Side-chain replacements in a minibinder against CheW

A glutamate on a beta strand stood out at this site, a negative charge among leucines, valines and a proline. It belonged to the target, the chemotaxis protein CheW from an unclassified deltaproteobacterium. All structures and binding effects described here were computed, and none has been tested experimentally.

Target sequence: MLFLLFEIGSTRYCIEASQVVEVTPLLCLRTLPFAPPYVSGLMNYRGGIVPVIDLSVLLGQKPSRPFFSTRIVLVHFRGADKGTHILGLMAEKATETISRQEEDFKTTGIAIGEARFLGKVVSDERGMIQRLETGQMLPESVQRLLFADTREAV

Starting binder, 69 residues: NEEEARRFFFRLLRRYDEYIDDPEELFELAFLAFRLHVAAENPDVDEEEARKKLRKWFEEYLKERRKRQ

Backbone model:
């Protein structure tokens, strides 16, 4: 299985490539008033509106730095409305891939309240990599805000 | 098939070329996007071999781009 690597602070994370719709450079986003701080804004993707969250802010850190290697990772997101949506994840150093099998991942046994979207872990020669589970990233109220008026692509 | 893959890579390059001036940065983003797109079909293709092939296609793209200017 292929995984996209990225960083939040000094910690490496991954998401399965099958969940990735596309990786884009940082784009200008339309800001959303009243959204939580980790909602960076909205982008136009193929004529549709896609909300973007900053993973650094979601984890209680400073905003992602605007480096070239900071990218928007568009992922499939299954909402509480049972609909399939596209969600943008802004993350630093979204530049590398790793190939691993499902069996390579181990359960951490660590439960953190805001970290419900953190899955199993794997290692390489540089240390640990934390897998992200996108389906539990957003409260239902935030999902209603972000996906209520999504326009169809033309 | 290889022809479809090459056309897809060229579409990625044309899209990112609008935002990225540095040729090396353009290649690296398009290479990553290509790898992620084909991961479901063949995730165990050697990264070095894939990079060599896509580097050749990138040089072809740059030649075609220069002719259009």
């Amino acid at each position: 299985m292929l995984f996209l690597l990225f960083e939040i602070g000094s910690t490496r994370y991954c998401i399965e490539a099958s969940q990735v719709v596309e990786v884009t450079p940082l784009l200008c986003l339309r800001t959303l008033p009243f959204a939580p701080p980790y909602v960076s804004g909205l982008m136009n993707y193929r004529g549709g509106i896609v909300p973007v969250i900053d993973l650094s802010v979601l984890l209680g850190q400073k905003p992602s730095r605007p480096f070239f290697s900071t990218r928007i990772v568009l992922v499939h997101f299954r909402g509480a409305d049972k609909g399939t949506h596209i969600l943008g994840l802004m993350a630093e150093k979204a530049t590398e891939t790793i190939s691993r099998q499902e069996e390579d991942f181990k359960t951490t046994g660590i439960a953190i309240g805001e970290a419900r979207f953190l899955g199993k872990v794997v290692s390489d020669e540089r240390g640990m990599i934390q897998r992200l589970e996108t389906g539990q990233m957003l409260p239902e109220s935030v999902q209603r805000l972000l996906f209520a008026d999504t326009r169809e692509a033309v | 098939n290889e022809e479809e893959a090459r056309r897809f890579f060229f579409r990625l390059l044309r899209r990112y070329d609008e935002y990225i001036d540095d040729p090396e940065e353009l290649f690296e983003l398009a290479f990553l996007a290509f790898r992620l797109h084909v991961a479901a079909e063949n995730p165990d293709v050697d990264e070095e071999e894939a990079r060599k092939k896509l580097r050749k296609w990138f040089e072809e793209y740059l030649k075609e781009r220069r002719k259009r200017q």

That glutamate was the target's E22. From the binder's first helix, R15 formed a salt bridge with it, Y16 hydrogen-bonded to it and to the target's V23 backbone, and Y19 rested on target L27. The binder's second helix presented E25, L29, L32 and L36. Each variant was built on the best design so far and compared with it.

Swapping in L32E gave a far weaker predicted binder. The leucine had packed against the target's L4 and T95, whereas the glutamate variant could not be placed reliably. Burying a carboxylate on this largely nonpolar patch probably cost too much, since it would shed water without gaining a positive partner.

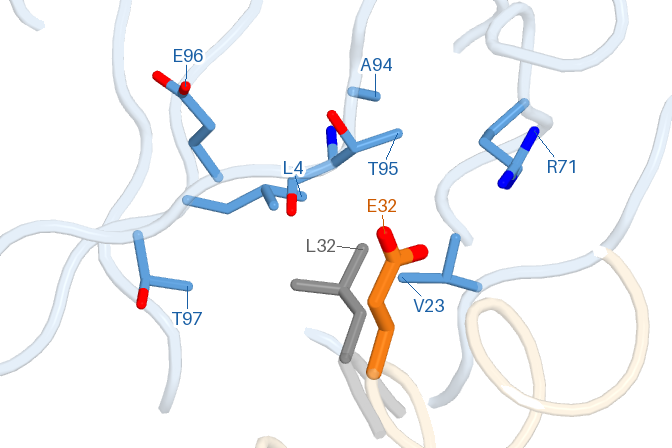
L32E near target L4, V23 and T95, with the old side chain gray, the new one orange and target residues blue. The close-ups each come from a single predicted structure, whose polar contacts are dashed; only those that persist from model to model count as bonds in the text.

Binding was evaluated for Y16F+I20V+L32F, which hurt it greatly in the prediction and left no dependable pose. Y16F removed the hydroxyl available for hydrogen bonds to target E22 and V23, and L32F put a rigid ring against target L4 and T95. The binder's I20, in a loop, had made no steady contact. No single replacement could be blamed.

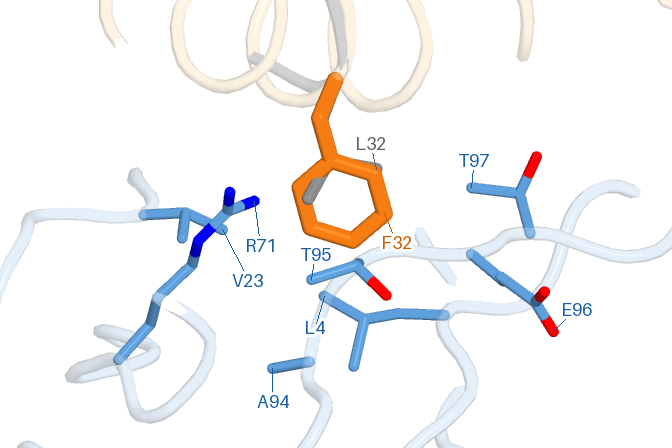
L32F with target L4, V23, R71 and T95.

With E25P, the binder was expected to bind worse. The glutamate had lain against the target's loop residue F68, and with proline the binder's position became uncertain. Proline lacks a backbone amide hydrogen and may have disturbed the second helix as well as that contact.

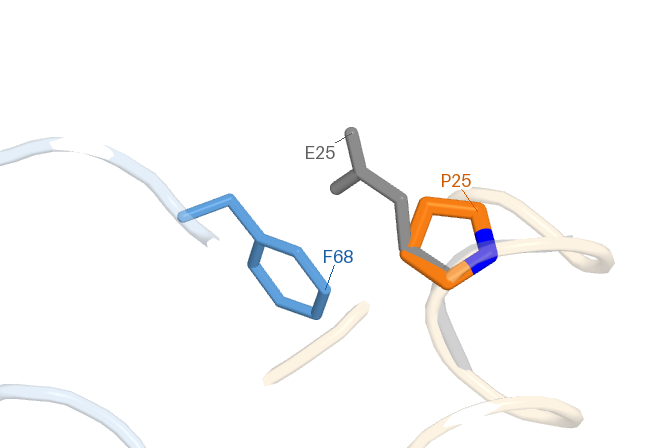
E25P beside target F68.

Introducing I20M+L32F+R35M made the modelled binding far weaker, with no trustworthy arrangement of the complex. The binder's R35 had only grazed target L2 and T97, and its I20 had no regular partner. L32F had now appeared in two unfavorable combinations, suggesting that the ring fitted poorly, although it was not tested alone.

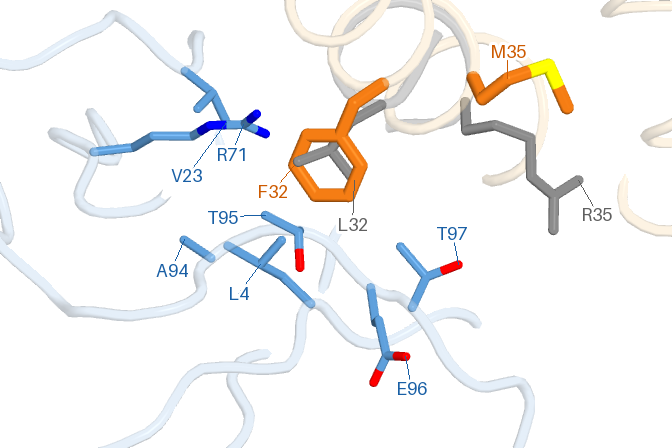
L32F and R35M near target L4, V23, T95 and T97.

Evaluation of Y16Q+L32K+L36R predicted a large loss of binding, and the model settled on no clear pose. Positive charges replaced the leucines that had covered target L4, T95 and A17, while glutamine shortened the reach toward target E22. Any of these could have contributed.

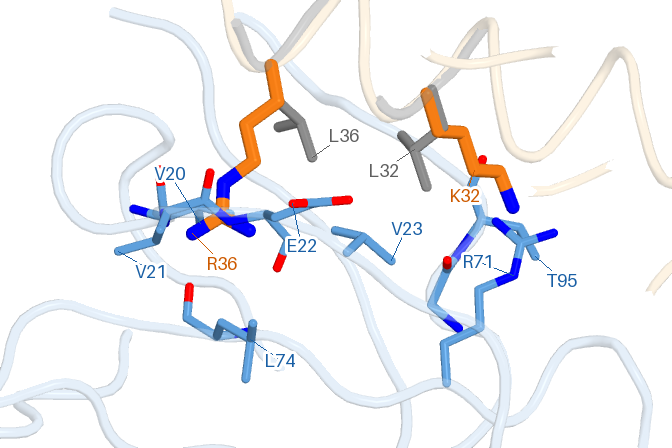
L36R and L32K, laid onto the earlier design's pose, near target V20, V23, R71 and T95.

If L29F was made, the binder was predicted to bind about equally well. Leucine had packed on the target's V23, P25 and R71, and phenylalanine kept these partners while also reaching target T24. There seemed to be room for a ring but no benefit from it, and leucine stayed.

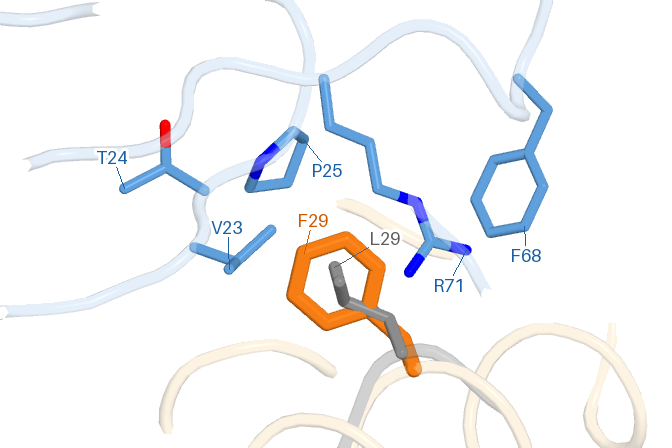
L29F among target V23, T24, P25 and R71.

Substituting Y16P produced a weaker binder in the calculation, with no well-defined placement on the target. Proline could not reproduce the tyrosine's hydrogen bonds to target E22 and the V23 backbone. It probably also strained the first helix, so the loss did not isolate the value of those bonds.

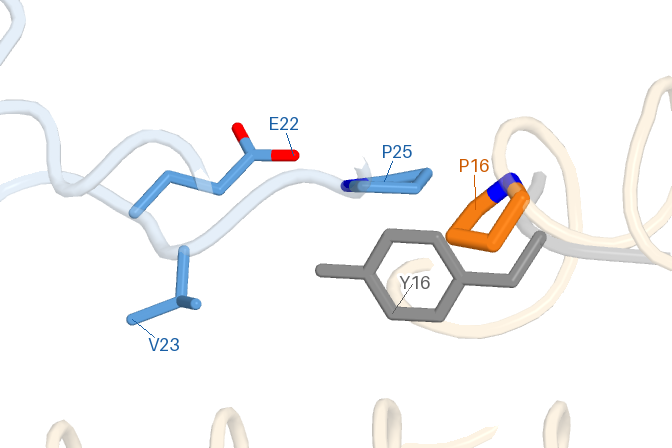
Y16P facing target E22, V23 and P25.

Binding was assessed for L36H, which was predicted to harm it severely. Leucine had sat against the target's L4 and A17, and the histidine variant had no convincing bound structure. A flat, polar ring was presumably a poor match for those aliphatic side chains.

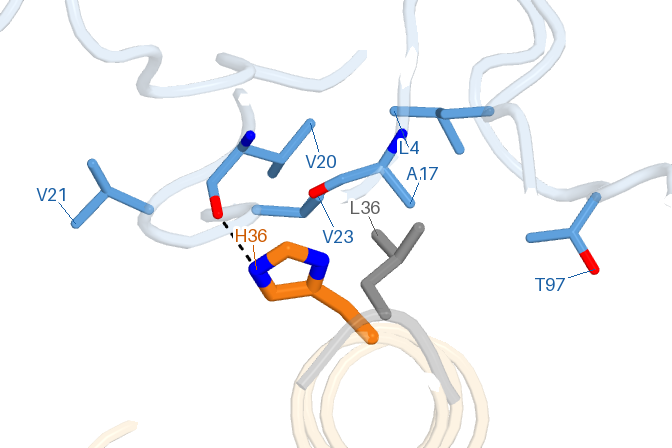
L36H near target L4, A17, V20 and T97.

With L12R in place, the binder was expected to bind better. This leucine in the first helix had made no steady contact, but the longer arginine reached target E22 and packed against it. A positive charge near the carboxylate probably helped too, although the contact at this stage was packing. L12R was carried forward.

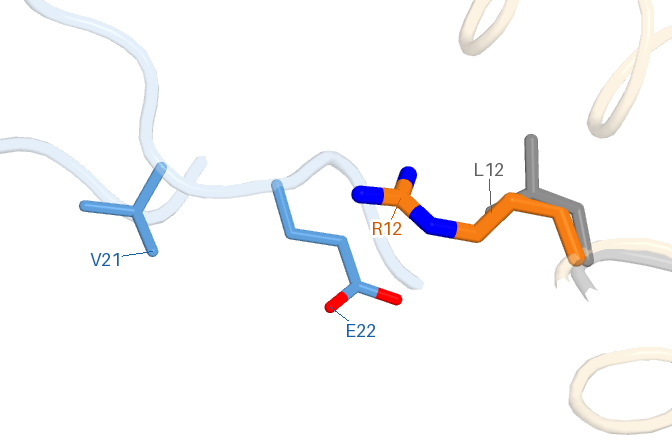
L12R beside target V21 and E22.

Swapping in R12I+R15W+H37V left a much weaker predicted binder that could not be docked with confidence. Both binder arginines had touched target E22, R15 through a salt bridge, while the binder's H37 had brushed target V20, V21 and E22. Removing both positive charges was a plausible cause, but the bulky tryptophan or the valine might also have mattered.

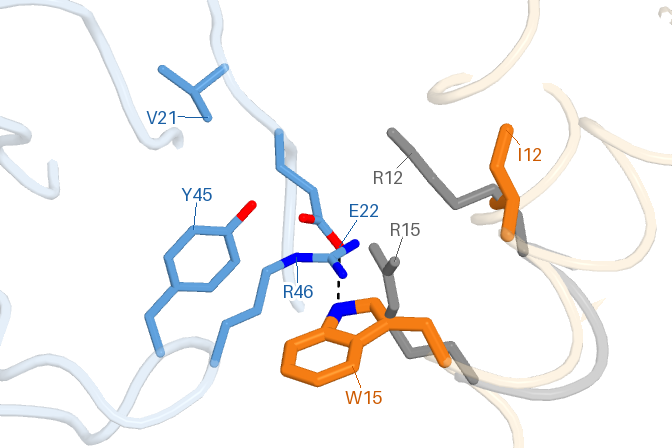
R15W and R12I near target E22, Y45 and R46.

The evaluation of L36Y showed a large drop in computed binding. Leucine had been packing on target A17 and T97, and with tyrosine no reliable pose emerged. As with histidine, a rigid ring bearing a polar group appeared unsuited to this spot.

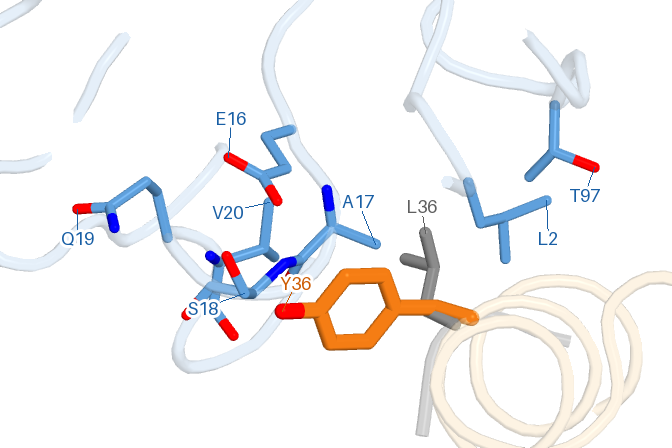
L36Y, laid onto the earlier design's pose, near target L2, A17, V20 and T97.

When R15F was made, the binder was predicted to bind about as well as before. Arginine had formed a salt bridge with target E22 but also sat near the like charge of target R46. Phenylalanine packed on target E22, Y45 and R46. Nearby, the binder's Y16 gained packing on target E22 and its L29 on target T24, while its Y19 lost target P25. New packing and relief from repulsion may have offset the lost salt bridge. The replacement was not kept at this point.

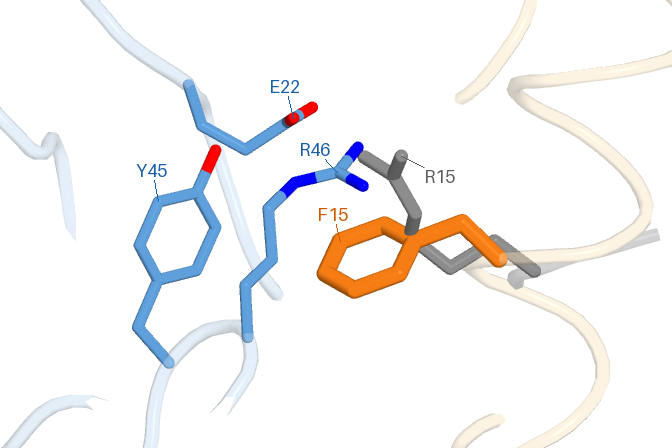
R15F with target E22, Y45 and R46.

Exchanging glutamate for glutamine in E28Q left predicted binding essentially unchanged. The glutamate had no steady partner, and the glutamine merely skimmed target R71. This position in the second helix seemed peripheral, and E28 stayed.

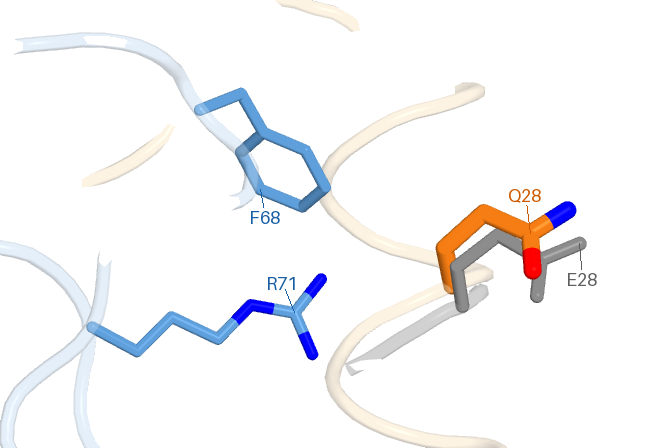
E28Q near target F68 and R71.

Binding was computed for E25I, which weakened it greatly. Both side chains packed on target F68, so the contacts did not explain the loss. Placing a hydrophobic residue beside an aromatic one was no guarantee of a better prediction.

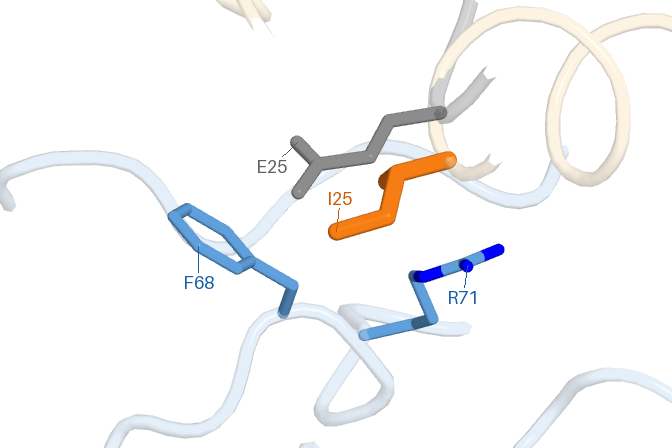
E25I near target F68 and R71.

If A33N was made, the binder was expected to bind far better. The alanine, in the second helix, had no steady contact. Asparagine packed on target V23 and hydrogen-bonded to its backbone. An exposed strand edge offers backbone groups that need partners, and the short amide probably had the right reach to satisfy one. A33N joined L12R in the best design so far.

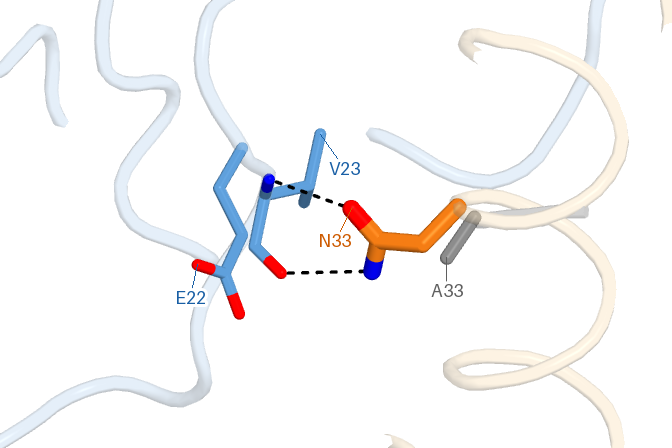
A33N beside target E22 and V23.

Putting in L36M gave a binder with about the same predicted strength. Methionine retained the leucine's contacts with target L4 and A17, trading target T97 for V20 and V23. Its flexible, nonpolar chain apparently adapted where the rings had not, but leucine was retained.

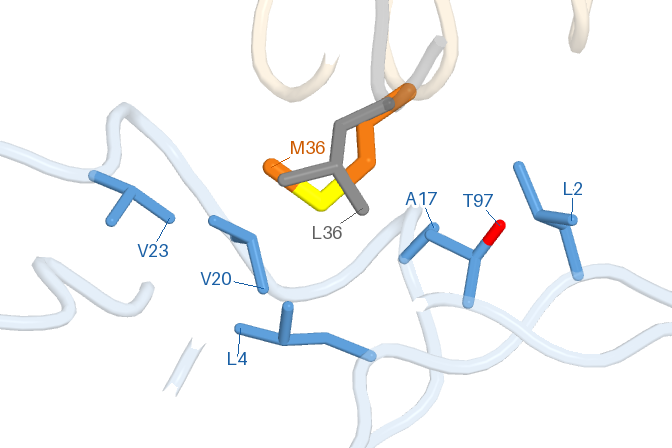
L36M among target L4, A17, V20, V23 and T97.

L36I was evaluated and neither helped nor hurt modelled binding appreciably. Isoleucine packed on target V20 in place of target L4, A17 and T97. Together with methionine, this suggested that a nonpolar chain of about leucine's size mattered more than the exact partners. Leucine again stayed.

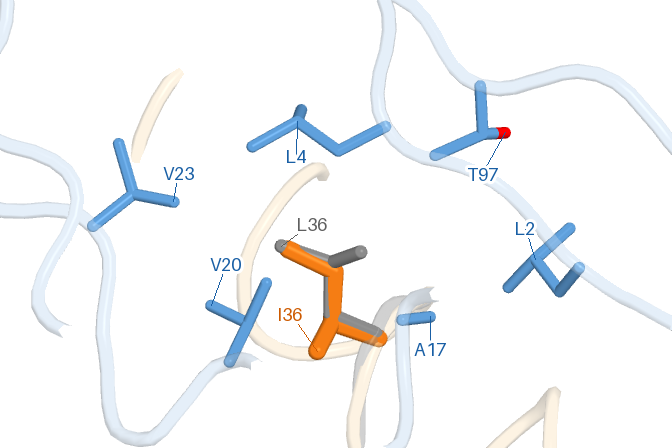
L36I with target L4, A17, V20 and T97.

With R15F+H37K+V45I, the binder was predicted to bind better, and all three replacements were carried forward. Position 15 gave up its salt bridge with target E22 and its proximity to target R46, and the phenylalanine now packed on target T24 and L27. The binder's R11, however, came near target R46. H37K lost a hydrogen bond to the target's V21 backbone and made no steady contact, and the binder's loop position 45 had none before or after. R15F alone had been neutral in an earlier design, so the gain could be credited only to the combination.

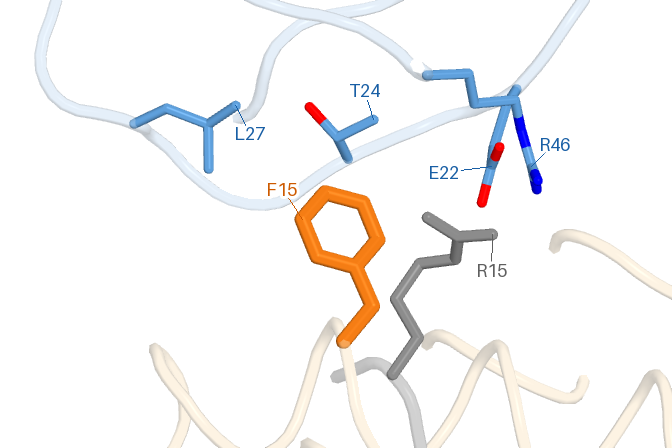
R15F near target E22, T24, L27 and R46.

Swapping in Y16V+L29F+L36T yielded a far weaker binder in the prediction. Valine kept the tyrosine's packing on target P25 but lost both the hydrogen bond and the packing with target E22. Threonine made only glancing contacts where leucine had packed on target L4 and A17. Phenylalanine at 29 again added target T24. Elsewhere, the binder's R11 gained packing on target R46 and its R12 a hydrogen bond to the target's V21 backbone, while its F15 lost target L27 and its L32 lost target V23. Since L29F had been neutral earlier, the two smaller side chains were the likelier causes.

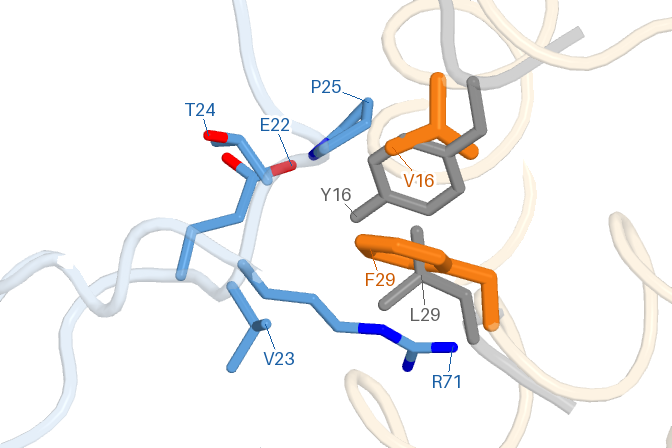
L29F and Y16V near target E22, V23, T24, P25 and R71.

The best design overall was therefore L12R+R15F+A33N+H37K+V45I. It had a confidently modelled interface and was predicted to bind far better than the starting binder.

Final sequence: NEEEARRFFFRRLRFYDEYIDDPEELFELAFLNFRLKVAAENPDIDEEEARKKLRKWFEEYLKERRKRQ

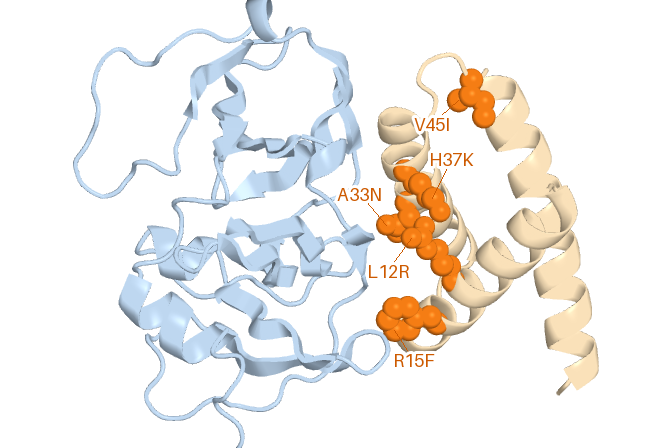
The final complex, with the target pale blue, the binder pale orange and side chains that differ from the start as orange spheres.

The predictions favored a binder that met the target's E22 and V23 with well-placed polar groups and surrounded them with nonpolar packing. In the final model, binder R12 formed a salt bridge with target E22, Y16 hydrogen-bonded to the same glutamate, and N33 bonded to the target's V23 backbone. The binder's F15, Y19 and I20 covered the target's stretch from T24 to L27, although position 15 also worked with arginine.

On the binder's second helix, the predictions favored leucine or phenylalanine at 29 against target V23, P25 and R71, leucine at 32 against target L4 and T95, and leucine, methionine or isoleucine at 36 near target L4, A17 and V20. Glutamate was preferred at 25, for reasons that remained unclear. The changes to avoid were a negative charge at 32, polar rings at 36, proline at 16 or 25, and isoleucine at 25. On weaker evidence from combined replacements, the predictions also disfavored phenylalanine or lysine at 32, arginine or threonine at 36, other substitutes for Y16, and removing both arginines that reached target E22.